The surface this binder covers is a run of β-strands bordered by a helix and several loops. It mixes exposed arginines and lysines with a few hydrophobic side chains, and here and there an acidic one. It belongs to the cytotoxic translational repressor of a toxin-antitoxin stability system from Methanosarcinales. The binder is a helical minibinder of 94 residues. Every structure and every binding effect described here was computed by a model, not measured in a laboratory.

Target sequence: MSYDVLIERNAIREIKKFPKHDIQRIKETLKKLPDFPTGLDVKKLAGTRNIYRVRAGDYRILVELEINTLKVFSVIHRKQAYK

Starting binder sequence: QAERERLARLARRARRAFLRAFEVSRSFSDILDLVNYIKKHGSEDVRRIARKIKKKIRRLKNGGLSEEEREELIEDIEDYLMLLIYLIAYRERQ

Co-folded model of the target and the binder:
């Protein structure tokens, strides 16, 4: 079973601000999401909402798993948090 | 509405304070203050995440972790803080 992937407006806004090479790497990870969690570095967050973190190099992708939809709601660069 | 915006601002401050604490030896008091405030005023999902963050910070402060275990715990706390900020600032407006 594969998931429909929805990328929320906030996540799109965040991705657009990253360097071009990093955007491409993020896109490669996003292309694997329909087969979530296969082939992904995944960690489950919060037990009452099916929220997961997917690692893409130095980037963290937050997703919420719904019945047939994987919703990407945030993408951030871990090291940028020191700014 | 105003309360949620204040809480989101505090959560972002707590995240910055947490990250700064690893550059210098410092207390995690700002994060614990945020967690206590959230326990009184947050939704159940938000409070649950805050409790997980508090427990993990206490584990980090107690020591006894390998360098690898410590780094994993730090990353875990960062991930939960990201989620907390999202829930407070963006998700609960909808």
């Amino acid at each position: 079973m594969s998931y429909d992937v929805l990328i929320e407006r906030n996540a799109i806004r965040e991705i657009k601000k990253f360097p071009k090479h990093d955007i491409q790497r993020i896109k490669e990870t996003l292309k694997k999401l329909p087969d979530f969690p296969t082939g992904l570095d995944v960690k489950k967050l919060a037990g009452t909402r099916n929220i997961y973190r997917v690692r893409a190099g130095d980037y963290r992708i937050l997703v919420e798993l719904e019945i047939n939809t994987l919703k990407v709601f945030s993408v951030i660069h871990r090291k940028q948090a020191y700014k | 509405q105003a309360e949620r915006e204040r809480l989101a601002r505090l959560a972002r401050r707590a995240r910055r304070a947490f990250l700064r604490a690893f550059e210098v030896s410092r207390s995690f008091s700002d994060i614990l203050d945020l967690v206590n405030y959230i326990k009184k005023h947050g939704s159940e999902d938000v409070r649950r995440i805050a409790r997980k963050i508090k427990k993990k910070i206490r584990r980090l402060k107690n020591g006894g972790l390998s360098e690898e275990e410590r780094e994993e715990l730090i990353e875990d706390i960062e991930d939960y803080l990201m989620l907390l900020i999202y829930l407070i600032a963006y998700r609960e407006r909808q």

In the starting design, helix 4 of the binder did most of the work. Its acids Glu71, Glu75, Asp76, Glu78 and Asp79 faced basic residues of the target, among them Lys43, Arg53, Arg55 and Arg78. Between them, binder Tyr80, Met82, Leu83 and Tyr86 covered the hydrophobic ground around target Leu45, Ile51, Leu62, Phe73 and Ile76. Elsewhere, binder Leu19 lay against target Tyr82, Asp45 hydrogen-bonded to Thr48, and Arg91 paired with Glu64.

The first mutant carried Met82Lys, in the middle of helix 4. Met82 had rested against target Arg60, Leu62 and Ile76. The swap is predicted to be strongly beneficial, and it became the running best. Lys82 formed a salt bridge with target Glu14 and kept its contact with Ile76. The likely reason is that lysine supplies a charge opposite to Glu14, which methionine cannot, though the whole pose also shifted and may share the credit.

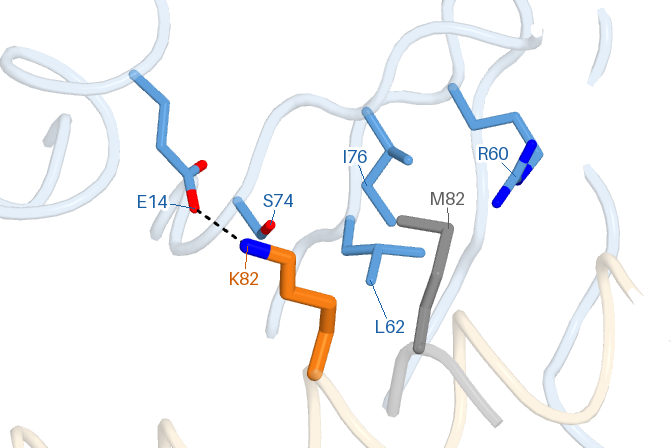
Met82Lys, with the old side chain in gray, the new one in orange and target residues Glu14, Arg60, Leu62, Ser74 and Ile76 in blue. Dashes in these pictures mark polar contacts in a single prediction; the text goes by what most predictions agree on, which may be fewer bonds.

Next came Glu71Arg, nearer the start of helix 4. In the running best, Glu71 only grazed target Ala81. Predicted binding was essentially unchanged, and the swap was not kept. Arg71 ended up near target Arg78, a residue of the same charge. That is not an obviously favorable neighbor, but the position seems to have had little contact to lose.

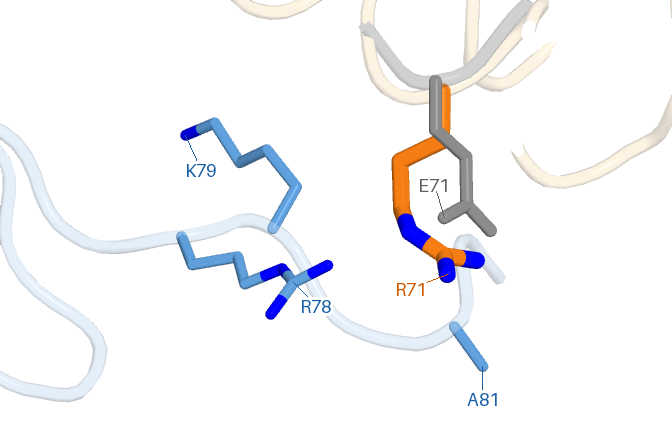
Glu71Arg, with target residues Arg78, Lys79 and Ala81.

The following mutant tested Tyr80Trp on helix 4. Tyr80 lay against target Leu45, and its side chain hydrogen-bonded to the backbone of Ala46. Predicted binding was reduced, so tyrosine stayed. Trp80 covered more of the loop, touching Leu45, Ala46 and Thr48, but the hydrogen bond was gone, and binder Tyr86 no longer lay against Glu64. The extra aromatic surface apparently did not make up for these losses.

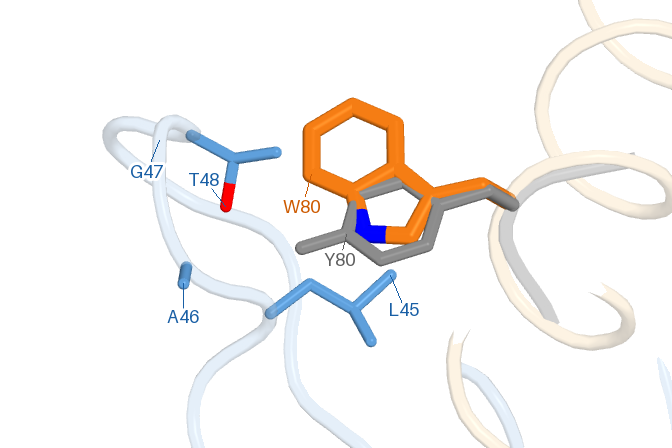
Tyr80Trp, with target residues Leu45, Ala46, Gly47 and Thr48.

Three swaps on helix 4 were then made together: Asp79Glu, Tyr80Val and Lys82Met. Asp79 held salt bridges with target Arg53 and Arg60, Tyr80 had the contacts just described, and Lys82 paired with Glu14. The combination is predicted to be strongly deleterious, and none of it was carried forward. Glu79 touched Arg53 and Leu62 without a salt bridge, Val80 made no lasting contact with the target, and Met82 returned to a hydrophobic setting of Leu62, Ser74 and Ile76. Polar and charged pairings were lost at all three positions, which probably explains the drop, but the mutant cannot say how much each swap cost.

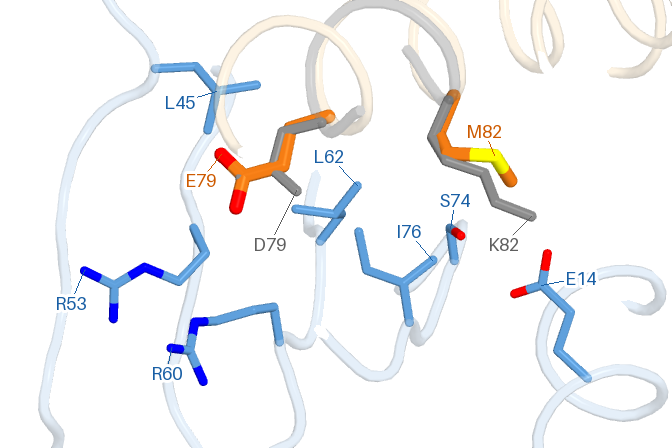
Asp79Glu and Lys82Met, with target residues Glu14, Leu45, Arg53, Arg60, Leu62, Ser74 and Ile76.

Glu75Leu removed an acid from the center of the basic patch. Glu75 formed salt bridges with target Arg55, Arg60 and Arg78 and lay against Arg60. Even so, the swap is predicted to be neutral, and glutamate was retained. Leu75 rested against Arg60 and Arg78. Arginine has a long hydrocarbon stretch as well as a charge, so nonpolar contact may have offset the lost pairings.

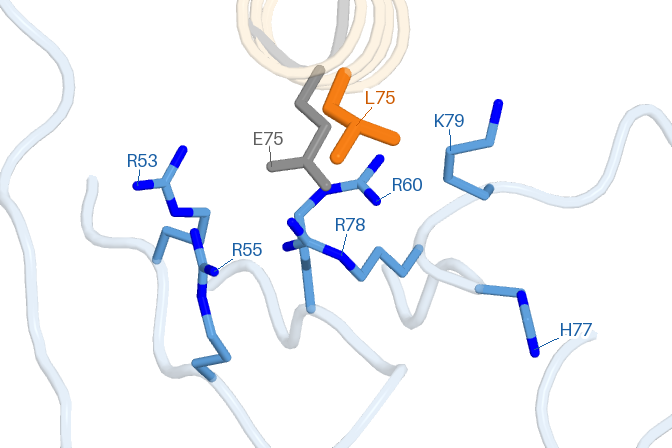
Glu75Leu, with target residues Arg53, Arg55, Arg60, His77, Arg78 and Lys79.

On helix 3, the mutant Lys52Met was examined. Lys52 sat against target Ala46. Predicted binding did not change, and lysine stayed. Met52 kept the same contact with Ala46, a small nonpolar residue that gives a charged side chain no partner, so the charge was probably of little use here.

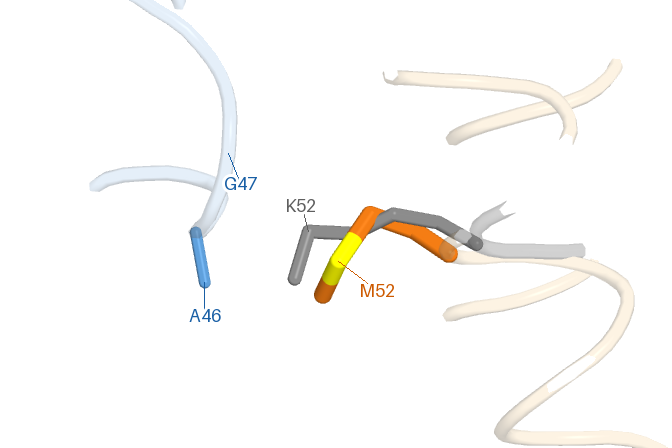
Lys52Met, with target residues Ala46 and Gly47.

Leu19Val trimmed a side chain on helix 1. After the earlier shift in pose, Leu19 no longer had a lasting contact with the target. The swap came out neutral in the prediction and was set aside. Val19 just brushed Ala81, while binder Arg91 settled against Glu64. With so little contact before or after, a small change in size would be expected to matter little.

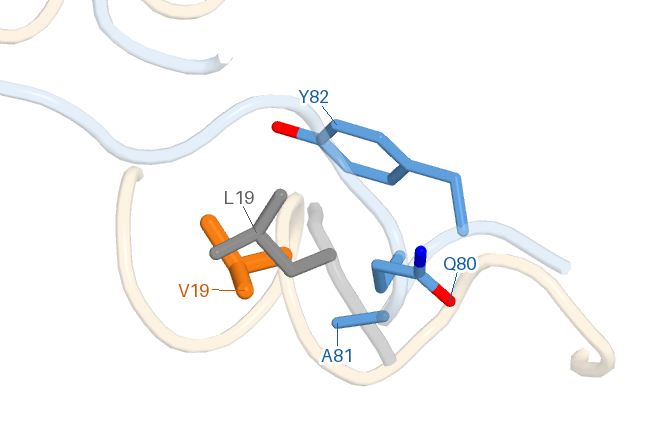
Leu19Val, with target residues Gln80, Ala81 and Tyr82.

Another mutant combined Arg15Gln on helix 1 with Asp76Thr and Glu78Asp on helix 4. Neither Arg15 nor Asp76 held a lasting target contact in the running best, whereas Glu78 formed a salt bridge with Arg60. Together the swaps left predicted binding about where it was, and they were not adopted. Gln15 and Thr76 still made no firm contact, and Asp78 preserved the salt bridge with Arg60. Keeping the negative charge at position 78 fits the result, although opposing small effects could be hidden in the set.

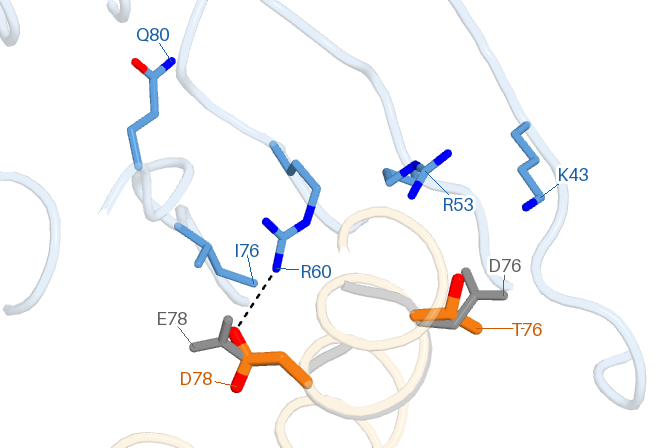
Glu78Asp and Asp76Thr, with target residues Lys43, Arg53, Arg60, Ile76 and Gln80.

Three more swaps were joined in one mutant: Gln1Ser at the start of the chain, Phe22Pro on helix 1 and Lys52Gln on helix 3. Gln1 and Phe22 had no lasting contact with the target, and Lys52 lay against Ala46. Predicted binding was improved, and all three swaps entered the running best. Pro22 grazed target Tyr82, and Gln52 touched both Ala46 and Gly47. Binder Glu72 also gained a salt bridge with Lys43, while Tyr90 lost a hydrogen bond to Asn10. These changes are modest and mixed, and nothing here shows which swap brought the gain.

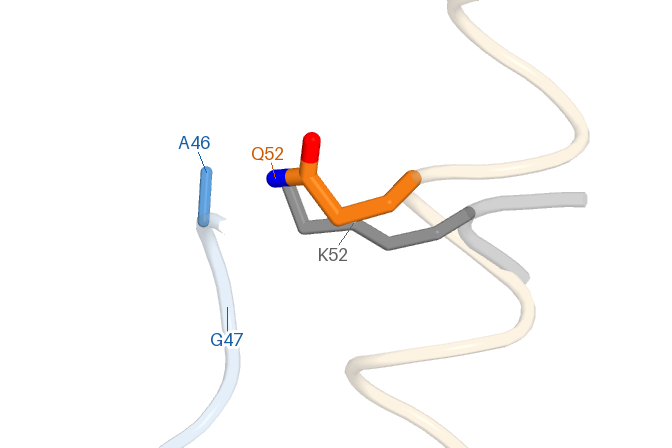
Lys52Gln, with target residues Ala46 and Gly47.

Position 75 was revisited with Glu75Asp, which shortens the side chain but keeps its charge. Glu75 still paired with Arg55, Arg60 and Arg78. The mutant is predicted to be neutral, and glutamate remained. Asp75 kept all three salt bridges and the contact with Arg60, so the preserved charge likely accounts for the result.

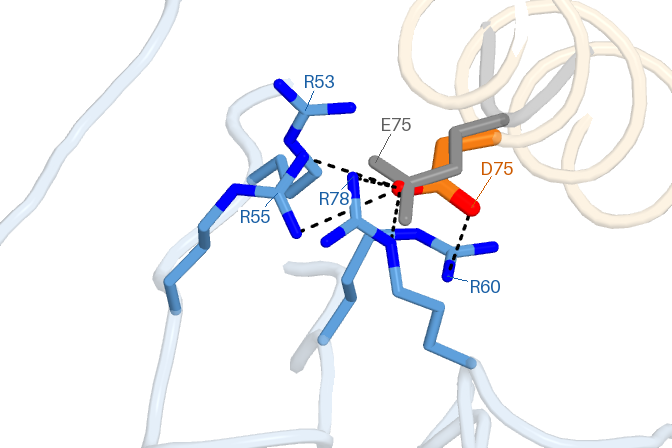
Glu75Asp, with target residues Arg53, Arg55, Arg60 and Arg78.

Gln94His altered the last residue of the binder, which had no lasting contact with the target. No real difference in binding was predicted, and the swap was dropped. His94 made no contact either. A new salt bridge between binder Glu72 and Arg55 appeared elsewhere, without a visible benefit.

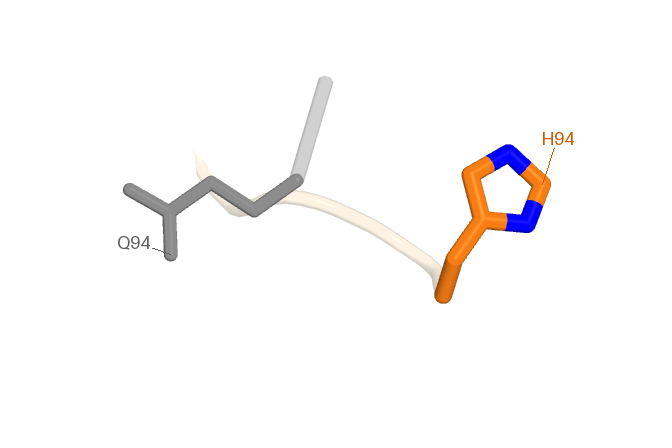
Gln94His, with the old binder laid onto the new pose and no target residue close enough to be drawn.

Arg48Met on helix 3, Glu72Gln on helix 4 and Gln94Arg at the chain end were made as one mutant. Arg48 grazed target Gly47, Glu72 paired with Lys43, and Gln94 touched nothing firmly. The set is predicted to be neutral, and the running best stood. Met48 still only grazed Gly47, Gln72 had just a slight contact with Lys43, and Arg94 remained free. Glutamine is uncharged, so the pairing with Lys43 was lost, and salt bridges from binder Asp76 and Asp79 to Arg53 went too. The contacts do not show what balanced these losses.

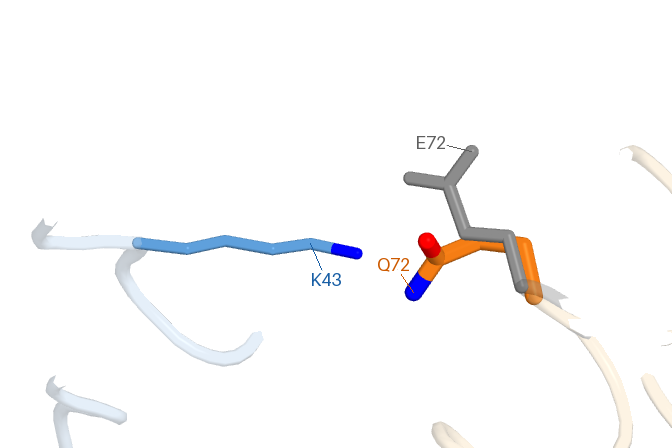
Glu72Gln, with target residue Lys43.

Arg15Phe placed an aromatic side chain on helix 1, where Arg15 had no lasting contact with the target. Predicted binding was improved, and Phe15 joined the running best. Yet Phe15 did not touch the target either. Binder Glu75 gained a backbone hydrogen bond to Arg60, and Tyr90 gained a hydrogen bond to Asn10, while Gln52 lost its contact with Ala46 and both Glu72 and Asp76 lost salt bridges with Lys43. Any benefit must be indirect, and the contacts do not explain it.

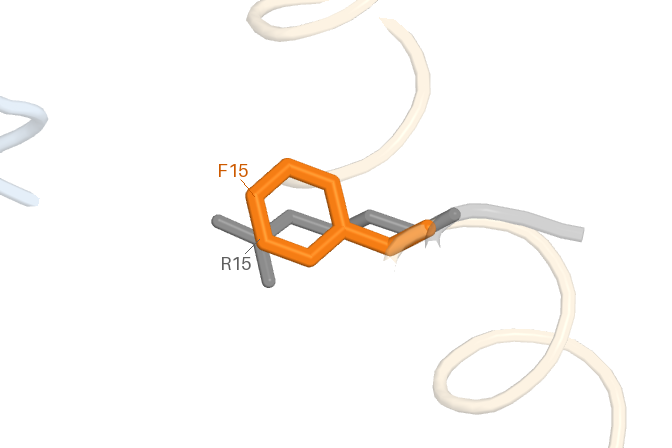
Arg15Phe, with no target residue close enough to be drawn.

Glu5Leu, also on helix 1, replaced an acid that had no lasting target contact. Predicted binding was unchanged, and glutamate was kept. Leu5 stayed clear of the target as well, in keeping with a position outside the interface.

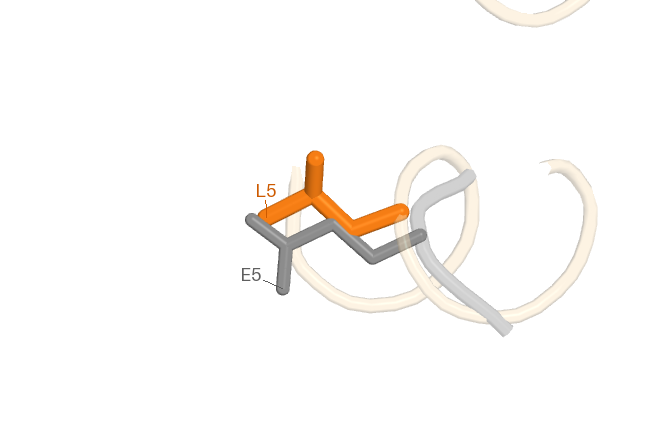
Glu5Leu, with no target residue close enough to be drawn.

Asp79Ile then changed position 79 alone. Asp79 formed a salt bridge with target Arg60 and lay against Arg60 and Leu62. The swap is predicted to be deleterious, and aspartate stayed. Ile79 found nonpolar contact with Leu45, Arg53 and Leu62, but it could not pair with Arg60. Binder Glu75 and Glu78 also lost polar contacts with Arg55 and Arg60. Losing a negative charge among these arginines is the likely cause.

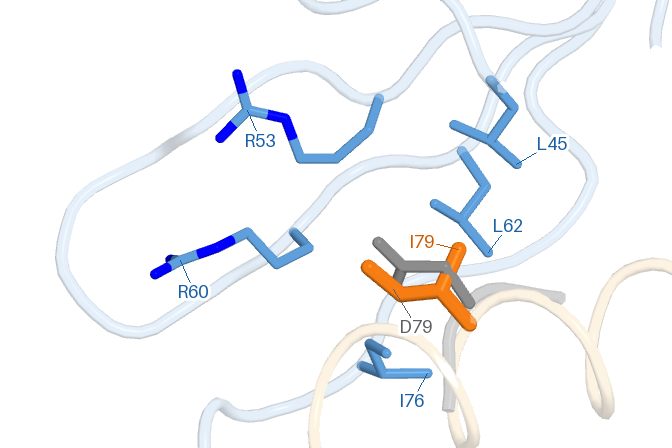
Asp79Ile, with target residues Leu45, Arg53, Arg60, Leu62 and Ile76.

Glu75Leu was tried again, now in the updated running best, where Glu75 had its three salt bridges and also a backbone hydrogen bond to Arg60. Once more the swap is predicted to be neutral, and it was not taken up. Leu75 rested against Arg60 and Arg78, as before, and binder Asp79 gained a salt bridge with Arg53. Nonpolar contact with the arginines again seems to have been an adequate substitute.

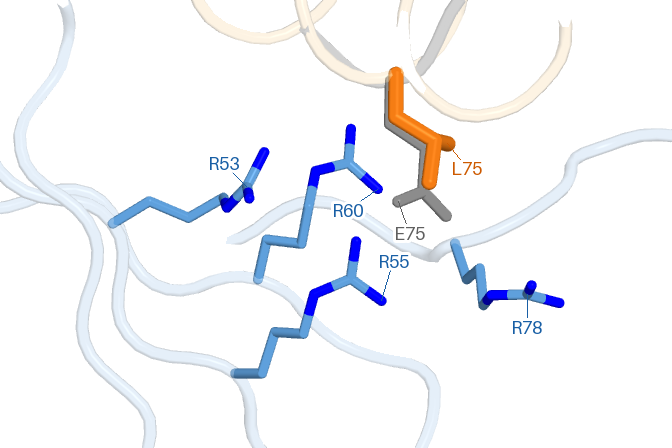
Glu75Leu in the updated design, with target residues Arg53, Arg55, Arg60 and Arg78.

The overall best design was therefore the one carrying Met82Lys, Gln1Ser, Phe22Pro, Lys52Gln and Arg15Phe, and its binding is predicted to be much improved over the start.

Final binder sequence: SAERERLARLARRAFRAFLRAPEVSRSFSDILDLVNYIKKHGSEDVRRIARQIKKKIRRLKNGGLSEEEREELIEDIEDYLKLLIYLIAYRERQ

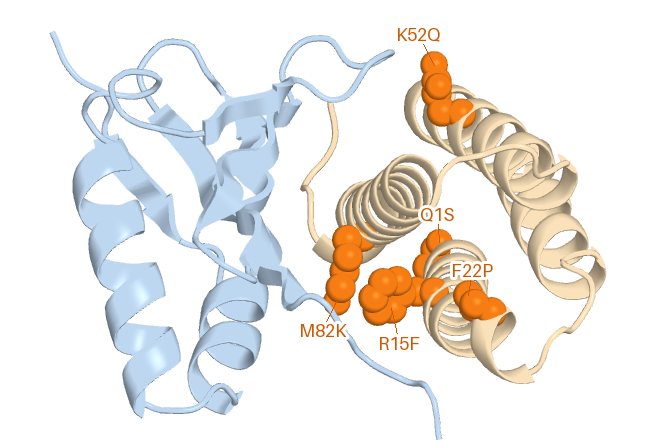
The whole final complex, with the target in pale blue, the binder in pale orange and the side chains that differ from the start as orange spheres.

For this target, the predictions favor a binder whose helix 4 carries the interface with a mixture of charge and aromatic surface. Position 82 wants a positive side chain that can reach target Glu14; methionine there was predicted to be much weaker. Position 79 wants aspartate facing Arg60, and isoleucine is best avoided; glutamate was seen only in a poor combination, so it remains unjudged. Position 80 favors tyrosine, which joins contact with Leu45 to a hydrogen bond with the Ala46 backbone, over the larger tryptophan. Position 75 is more forgiving, since glutamate, aspartate and leucine were predicted to do equally well. An acid at position 78 suits Arg60, though only glutamate and aspartate were tried. Leu83, Tyr86, Tyr90 and Arg91 also meet the target in the final model, but they were never varied. Away from the interface, phenylalanine at position 15 is favored for reasons the contacts do not reveal, and the gain from Ser1, Pro22 and Gln52 belongs to the three together. The broader lesson is to match charge where the target offers a partner, and not to assume that more contact, or every salt bridge, means stronger predicted binding.